A surface that mixes positive charges with exposed hydrocarbon poses a chemical problem: a binder must cover the greasy parts without leaving the charges stranded away from water. The target here, a HicA family toxin of a type II toxin-antitoxin system from Patescibacteria bacterium, offered such a surface across its helices and strands. All structures and outcomes were computed, not measured, with each binding change reflecting a prediction model's assessment of the interface.

Target sequence: MPMLKAKDIIRVLKVFGFFEVRTKGSHIFFKHSDGRVTLVPRQGGEDIGRGLLRQILREIKITSEEFSKLL

Starting nanobody: QVQLVEYGGGSVQAGGYLRLSCVASGSVSSIDLMGWYRQAPGKERELVASIISNGRTYYADSVKGRFTISRDNAKNTVYLQMNSLKPEDTAVYYCAAILPERLTKDYWGQGTQVTVSS

Here is the predicted structure of the unmutated complex.
């Protein structure tokens, strides 16, 4: 599996309808109209580790299978 | 820069249908994600449907089975076929686009009104 970048996460979030709300230091705060929220590194080229990816996927309630189909 | 213009809004009775189109112009050669969003008075903007350059689509649960997004890459146009319309679908509908190199910068149209009366 190629290493995921923050920009890959941001692209998928936007496919599912999350919007950038604000930047908090090194992270961007994303929200969905149904109230789901998550944080993603601001630098689009930053590598995303498996632990952070799992946390983001839990917060947005998307399976890794669904996520990978959009990559 | 990319410019987006929506067409096809209007008023219909519940159970009716409309087709929206969104024409992209300008630096459009690499648009990756296009989508339709809507905003009703007093509500937050919400995703209706999105489509990426490889043809994969996503729909909000509230419109699945009733709405269909499609795109014609040769015309840089995205469409939203809206069937079985409900009063709850009343909103301003916006087209949006994202380029791969600027994933945090969204391009938006000016919006088109859709009104569904019971």

Residues are numbered sequentially along each chain, not by an antibody scheme. The nanobody's three binding loops, CDR1 to CDR3, met a target helix bearing Lys7, Ile10, Arg11, Lys14 and Val15. Every replacement was made in the binder, and each design was compared with the baseline, the best design up to that point.

The first design changed Ile52 to Gln and Arg56 to Glu, both in CDR2. Ile52 had rested against the target's Arg11, while Arg56 lay on the target's Lys69 and Leu70 and hydrogen-bonded to the Lys69 backbone. The pair severely compromised predicted affinity. No reliable pose emerged, and either the added polarity at 52 or the charge reversal at 56 could have been responsible.

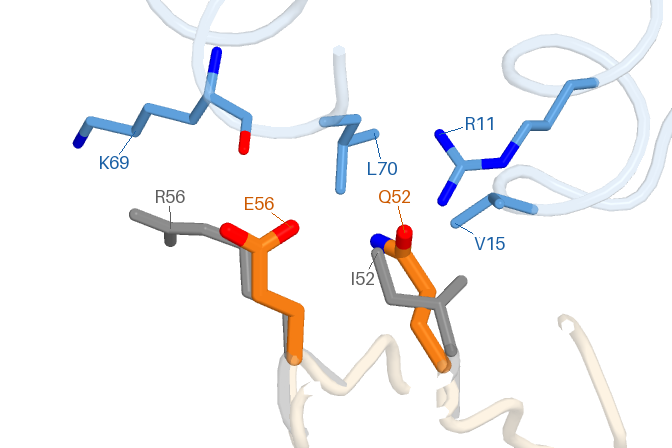
Ile52 to Gln and Arg56 to Glu overlaid on the baseline pose near Arg11, Lys69 and Leu70, with old side chains gray, new ones orange and target residues blue. Dashes in these pictures mark polar contacts in a single prediction; the text goes by what most predictions agree on, which may be fewer bonds.

The next design changed Arg56 to Ile, giving up that same hydrogen bond, and Thr104 to Leu in CDR3, where threonine had only grazed the target's Lys14, Glu20 and Ile28. With these replacements, the binder was predicted to bind more tightly, and the design became the baseline. Ile56 made little contact, but Leu104 settled against the target's Ile10 and Ile28. Burying hydrocarbon there may have helped, as may removing a positive charge beside Lys69.

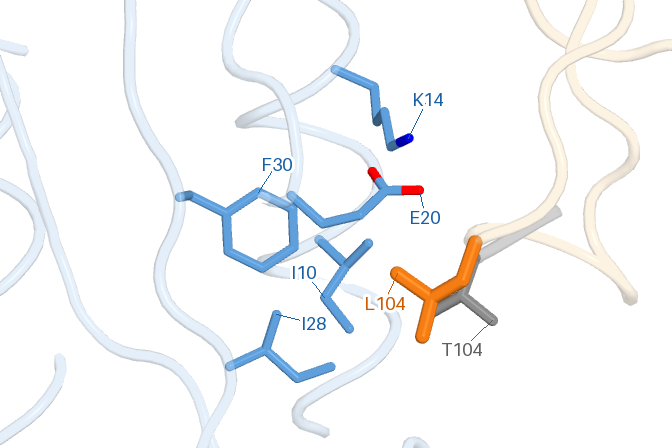
Thr104 to Leu, with the target's Ile10, Lys14, Glu20, Ile28 and Phe30.

Asp32 in CDR1 formed a salt bridge with the target's Arg11, and Tyr58 in CDR2 covered the target's Val15 and Phe16. For Asp32 to Tyr with Tyr58 to Arg, the computed verdict was a large loss. The complex could not be modelled with confidence. Removing a charge pair and placing a charge on a nonpolar patch were both plausible causes.

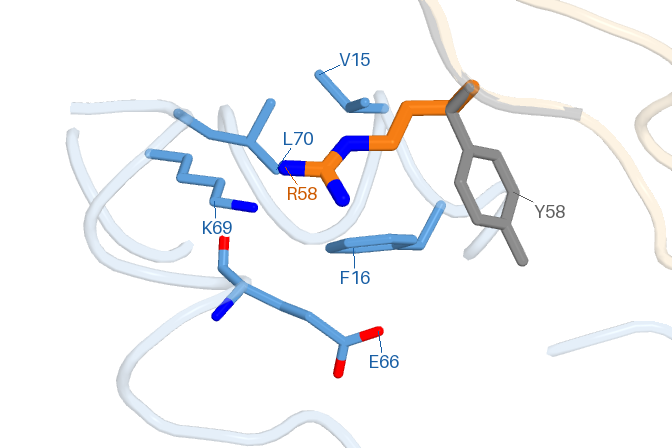
Tyr58 to Arg overlaid on the baseline pose, near the target's Val15, Phe16 and Lys69.

Then came Ile52 to Arg with Leu104 to Ile, altering contacts with the target's Arg11 and with its Ile10 and Ile28, respectively. This hurt predicted binding badly and left the pose uncertain. Arg52 may have repelled Arg11, and isoleucine, which branches closer to the backbone than leucine, may have fitted poorly.

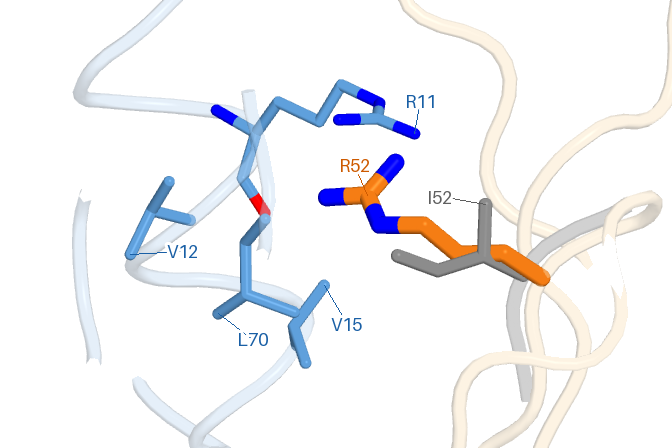
Ile52 to Arg overlaid on the baseline pose, near the target's Arg11, Val15 and Leu70.

Leu103 in CDR3 touched the target's Lys7 and made a backbone hydrogen bond to its Lys14. Leu103 to Trp weakened modelled binding. The tryptophan kept both interactions and also reached the target's Ile10, Gln43 and Gly44. The wider contact did not explain the loss, though the bulky ring may have sat awkwardly against the helix.

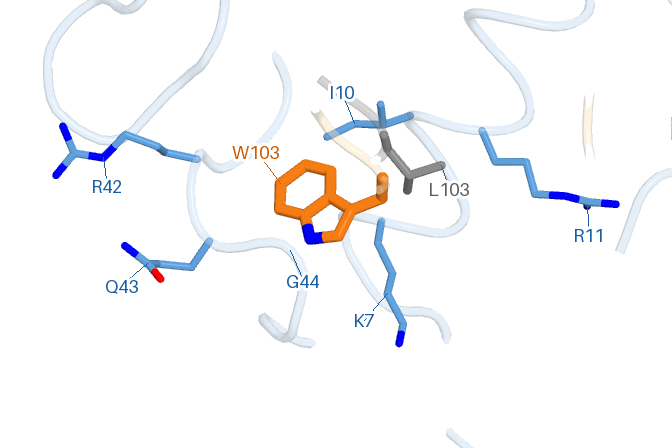
Leu103 to Trp, with the target's Lys7, Ile10, Gln43 and Gly44.

Another design paired Asp32 to Asn, at the salt bridge, with Ile98 to Leu, where CDR3 leaned on the target's Lys14. These replacements made predicted binding much weaker, with no dependable pose. Asparagine has nearly the shape of aspartate without its charge, which suggested an electrostatic cause, although Leu98 could also have contributed.

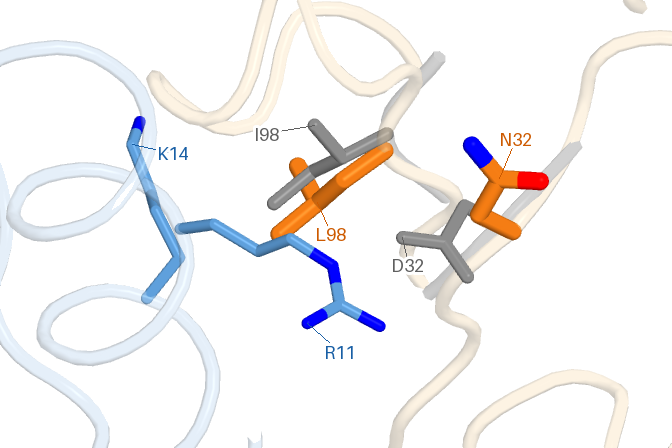
Asp32 to Asn and Ile98 to Leu overlaid on the baseline pose, by the target's Arg11 and Lys14.

Leu104 to Thr was combined with Asp106 to Thr. Leu104 had covered the target's Ile10 and Ile28, while Asp106 in CDR3 formed a salt bridge with the target's Lys14 but lay near its like-charged Glu20. The combination reduced predicted affinity. Thr104 retained only Ile28, Thr106 hydrogen-bonded to Lys14, and the framework residues Tyr37 and Trp108 lost contact with the target's Phe19. Reduced nonpolar burial was one possible cause.

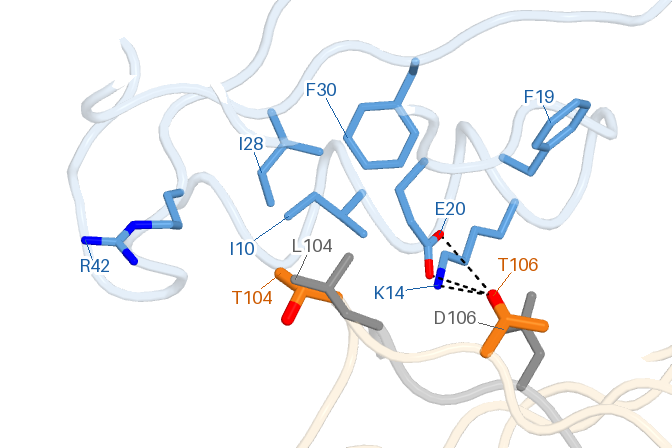
Leu104 to Thr and Asp106 to Thr, with the target's Ile10, Lys14, Phe19, Glu20 and Ile28.

Leu33 in CDR1 lay against the target's Lys14 and Val15, and Ile98 against the same lysine. With Leu33 to Tyr and Ile98 to Asp, the binder was expected to bind far more loosely. No trustworthy pose was found. Tyrosine may have crowded the helix, or aspartate may have been a poor partner for the hydrocarbon stem of Lys14, despite the opposite charges.

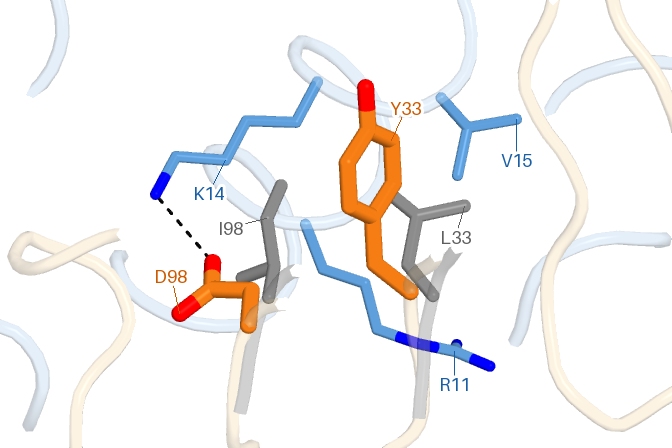
Leu33 to Tyr and Ile98 to Asp, with the target's Arg11, Lys14 and Val15.

Asp32 to Glu lengthened the partner of the target's Arg11, while Leu104 to Thr shortened the residue covering its Ile10 and Ile28. The prediction for this design was a large loss. Its pose was too uncertain to reveal how much each replacement mattered.

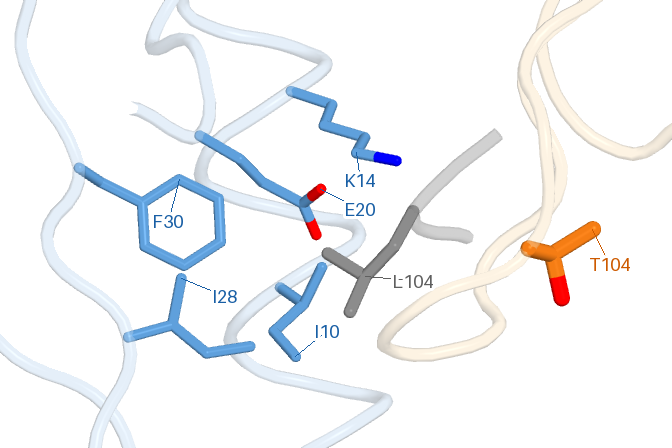
Leu104 to Thr, with the target's Ile10, Lys14, Ile28 and Phe30.

Tyr58 to His placed a smaller ring where tyrosine had covered the target's Val15 and Phe16. It helped predicted binding and was carried into the baseline. Histidine touched the same two residues, while the binder's Tyr37 and Trp108 came away from the target's Phe19. These contacts did not explain the gain, but they suggested that Phe19 was dispensable.

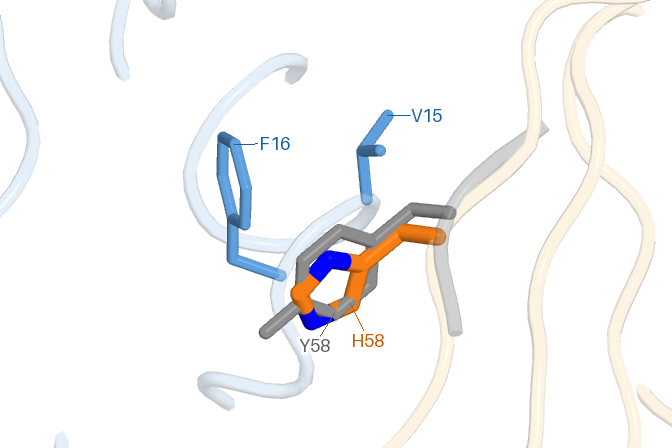
Tyr58 to His, with the target's Val15 and Phe16.

Asp32 to Glu was then made alone, at the salt bridge with the target's Arg11. It greatly weakened computed binding. Glutamate still formed the bridge, but the binder's Leu103 lost a contact it had with Arg11 in this baseline. Charge alone was evidently insufficient: one extra methylene may have disturbed the packing around the arginine.

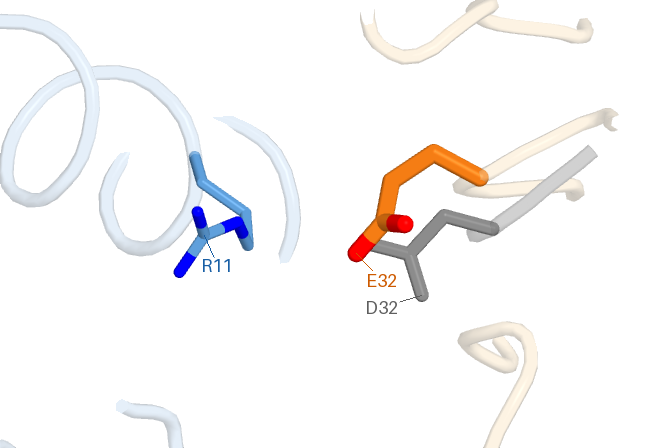
Asp32 to Glu, with the target's Arg11.

The following design shortened two side chains, with Asp32 to Ser beside the target's Arg11 and Ile56 to Val, where isoleucine now rested on the target's Leu70. This made modelled binding much weaker, and the pose was unreliable. Serine cannot form a salt bridge, the likelier problem, but the effect of valine was not isolated.

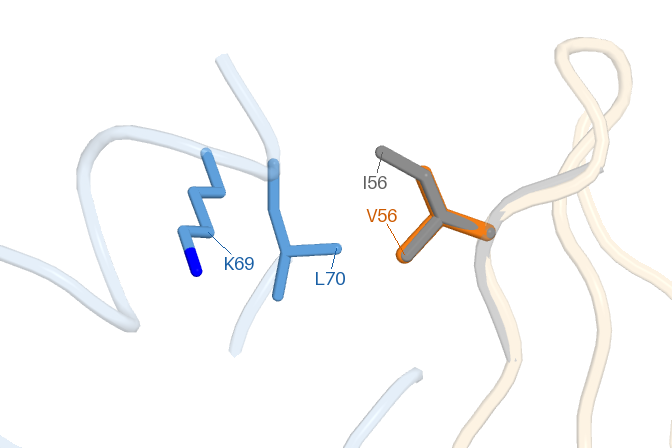
Ile56 to Val overlaid on the baseline pose, near the target's Lys69 and Leu70.

In this baseline, Leu103 lay along the target's Lys7, Ile10 and Arg11. Leu103 to Phe lowered predicted affinity. Phenylalanine kept Lys7, Ile10 and the backbone hydrogen bond to Lys14, but exchanged Arg11 for the target's Gly44. Both aromatic replacements thus reached toward Gly44, suggesting that leucine better matched the helix surface.

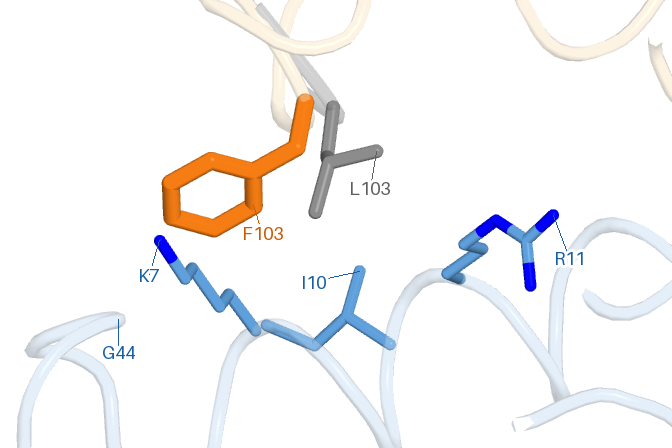
Leu103 to Phe, with the target's Lys7, Ile10, Arg11 and Gly44.

Ile52 to Leu was next paired with Asp106 to Thr. Ile52 by now only brushed the target's Arg11, Val15 and Leu70, and Asp106 still bridged to the target's Lys14 near Glu20. With both in place, the binder was predicted to bind more tightly, and both entered the baseline. Leu52 pressed against Arg11 and Val15, while Thr106 scarcely reached Lys14. The binder's Leu104 gained the target's Phe30, and its Ile56 left Leu70. Closer packing, relief of repulsion from Glu20, or both may have outweighed the lost salt bridge.

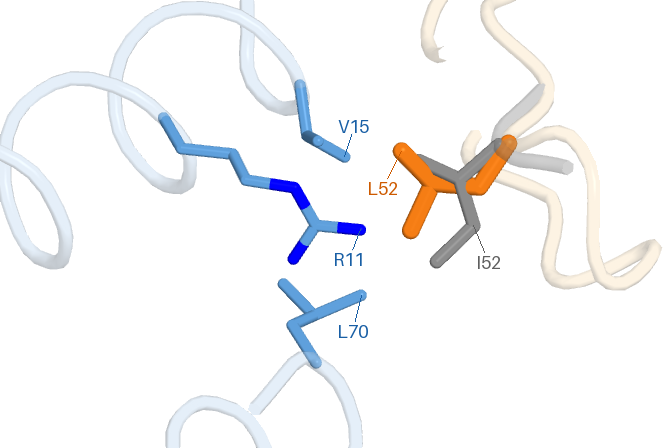
Ile52 to Leu, with the target's Arg11, Val15 and Leu70.

For Asp32 to Trp, which exchanged the acidic partner of the target's Arg11 for a large ring, the computed result was a heavy loss. No credible pose remained. Aromatic rings can stack against arginine, but here that apparently could not substitute for a short carboxylate.

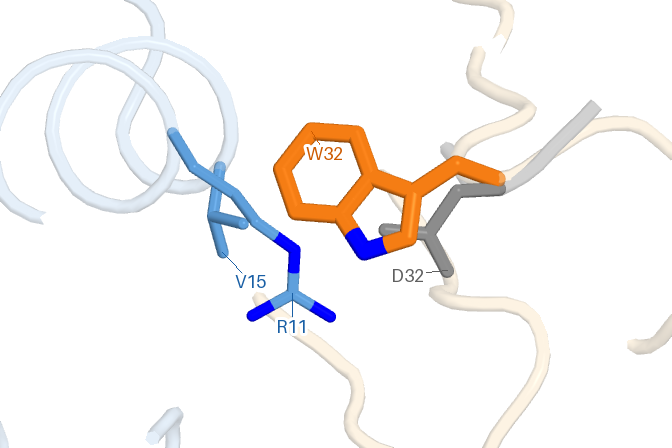
Asp32 to Trp overlaid on the baseline pose, near the target's Arg11 and Val15.

Asp32 to Tyr, now on its own, offered the target's Arg11 a ring and a hydroxyl in place of the salt bridge. It hurt predicted binding severely, again without a dependable pose. This replacement might therefore have sufficed to cause the earlier loss in combination with Arg58.

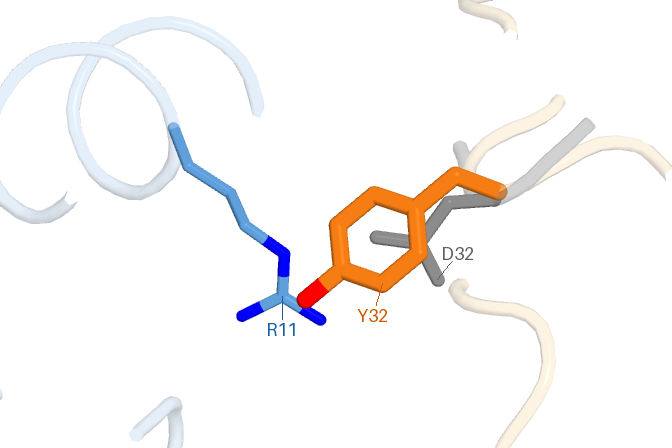
Asp32 to Tyr overlaid on the baseline pose, near the target's Arg11.

Asp32 to Tyr was also combined with Leu103 to Met, altering both the salt bridge and the packing along the target's Lys7, Ile10 and Arg11. The pair sharply weakened modelled binding and left the complex unresolved. Since Tyr32 alone had done likewise, little could be learned about methionine.

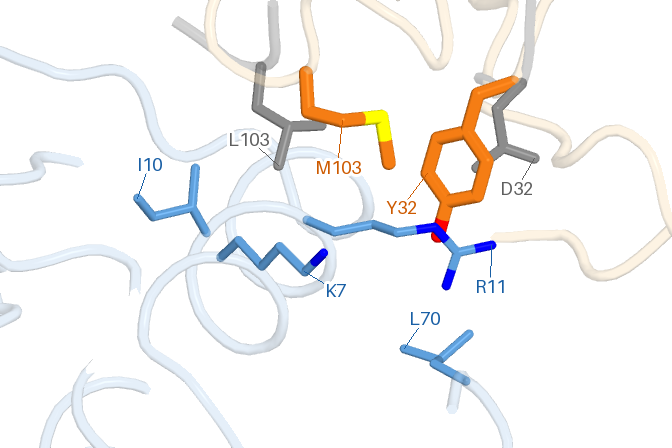
Leu103 to Met and Asp32 to Tyr overlaid on the baseline pose, near the target's Lys7, Ile10 and Arg11.

Leu104 now nestled among the target's Ile10, Glu20, Ile28 and Phe30. Leu104 to Phe made predicted binding much weaker. Of those partners the ring kept only Ile28, although the binder's Thr106 gained hydrogen bonds to the target's Lys14 and, through backbone, to Glu20. The hollow between helix and strands probably suited leucine's shape better than a flat ring.

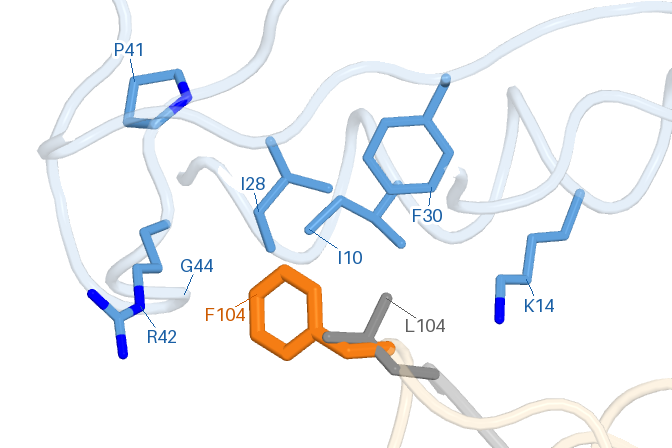
Leu104 to Phe, with the target's Ile10, Lys14, Ile28 and Phe30.

The best design overall carried Ile52 to Leu, Arg56 to Ile, Tyr58 to His, Thr104 to Leu and Asp106 to Thr. It was predicted to bind far better than the starting nanobody, with moderate confidence in the modelled interface.

Final sequence: QVQLVEYGGGSVQAGGYLRLSCVASGSVSSIDLMGWYRQAPGKERELVASILSNGITHYADSVKGRFTISRDNAKNTVYLQMNSLKPEDTAVYYCAAILPERLLKTYWGQGTQVTVSS

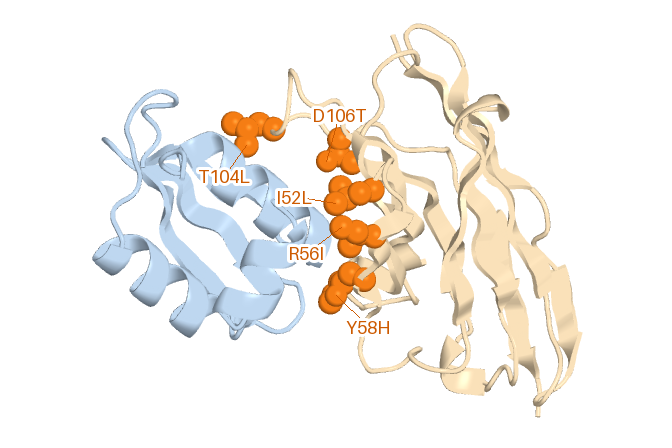
The final complex, with the target pale blue, the binder pale orange and the side chains that differ from the start as orange spheres.

The predictions favored a binder with aspartate at 32, paired with the target's Arg11, and compact nonpolar side chains around it. Leucine was favored at 103, along the target's Lys7, Ile10 and Arg11, and at 104, against its Ile10, Ile28 and Phe30. Histidine was preferred to tyrosine at 58, over the target's Val15 and Phe16. Leu52, Ile56 and Thr106 belonged to improved designs, though none was tested alone.

The binder's Leu33 and Ile98 stayed against the target's Lys14 and were changed only in pairs that fared poorly. Three untested contacts also persisted: the binder's Glu44 bridged to the target's Lys31, its Leu47 lay on Phe16 and Gly17, and its Ser50 hydrogen-bonded to the Val15 backbone.

The predictions argued against replacing Asp32, even with glutamate, against aromatic rings at 103 or 104 and, less directly, against polar or charged residues at 52. On this surface they favored one precisely placed charge pair at Arg11 and side chains shaped to fit the helix over simply adding bulk.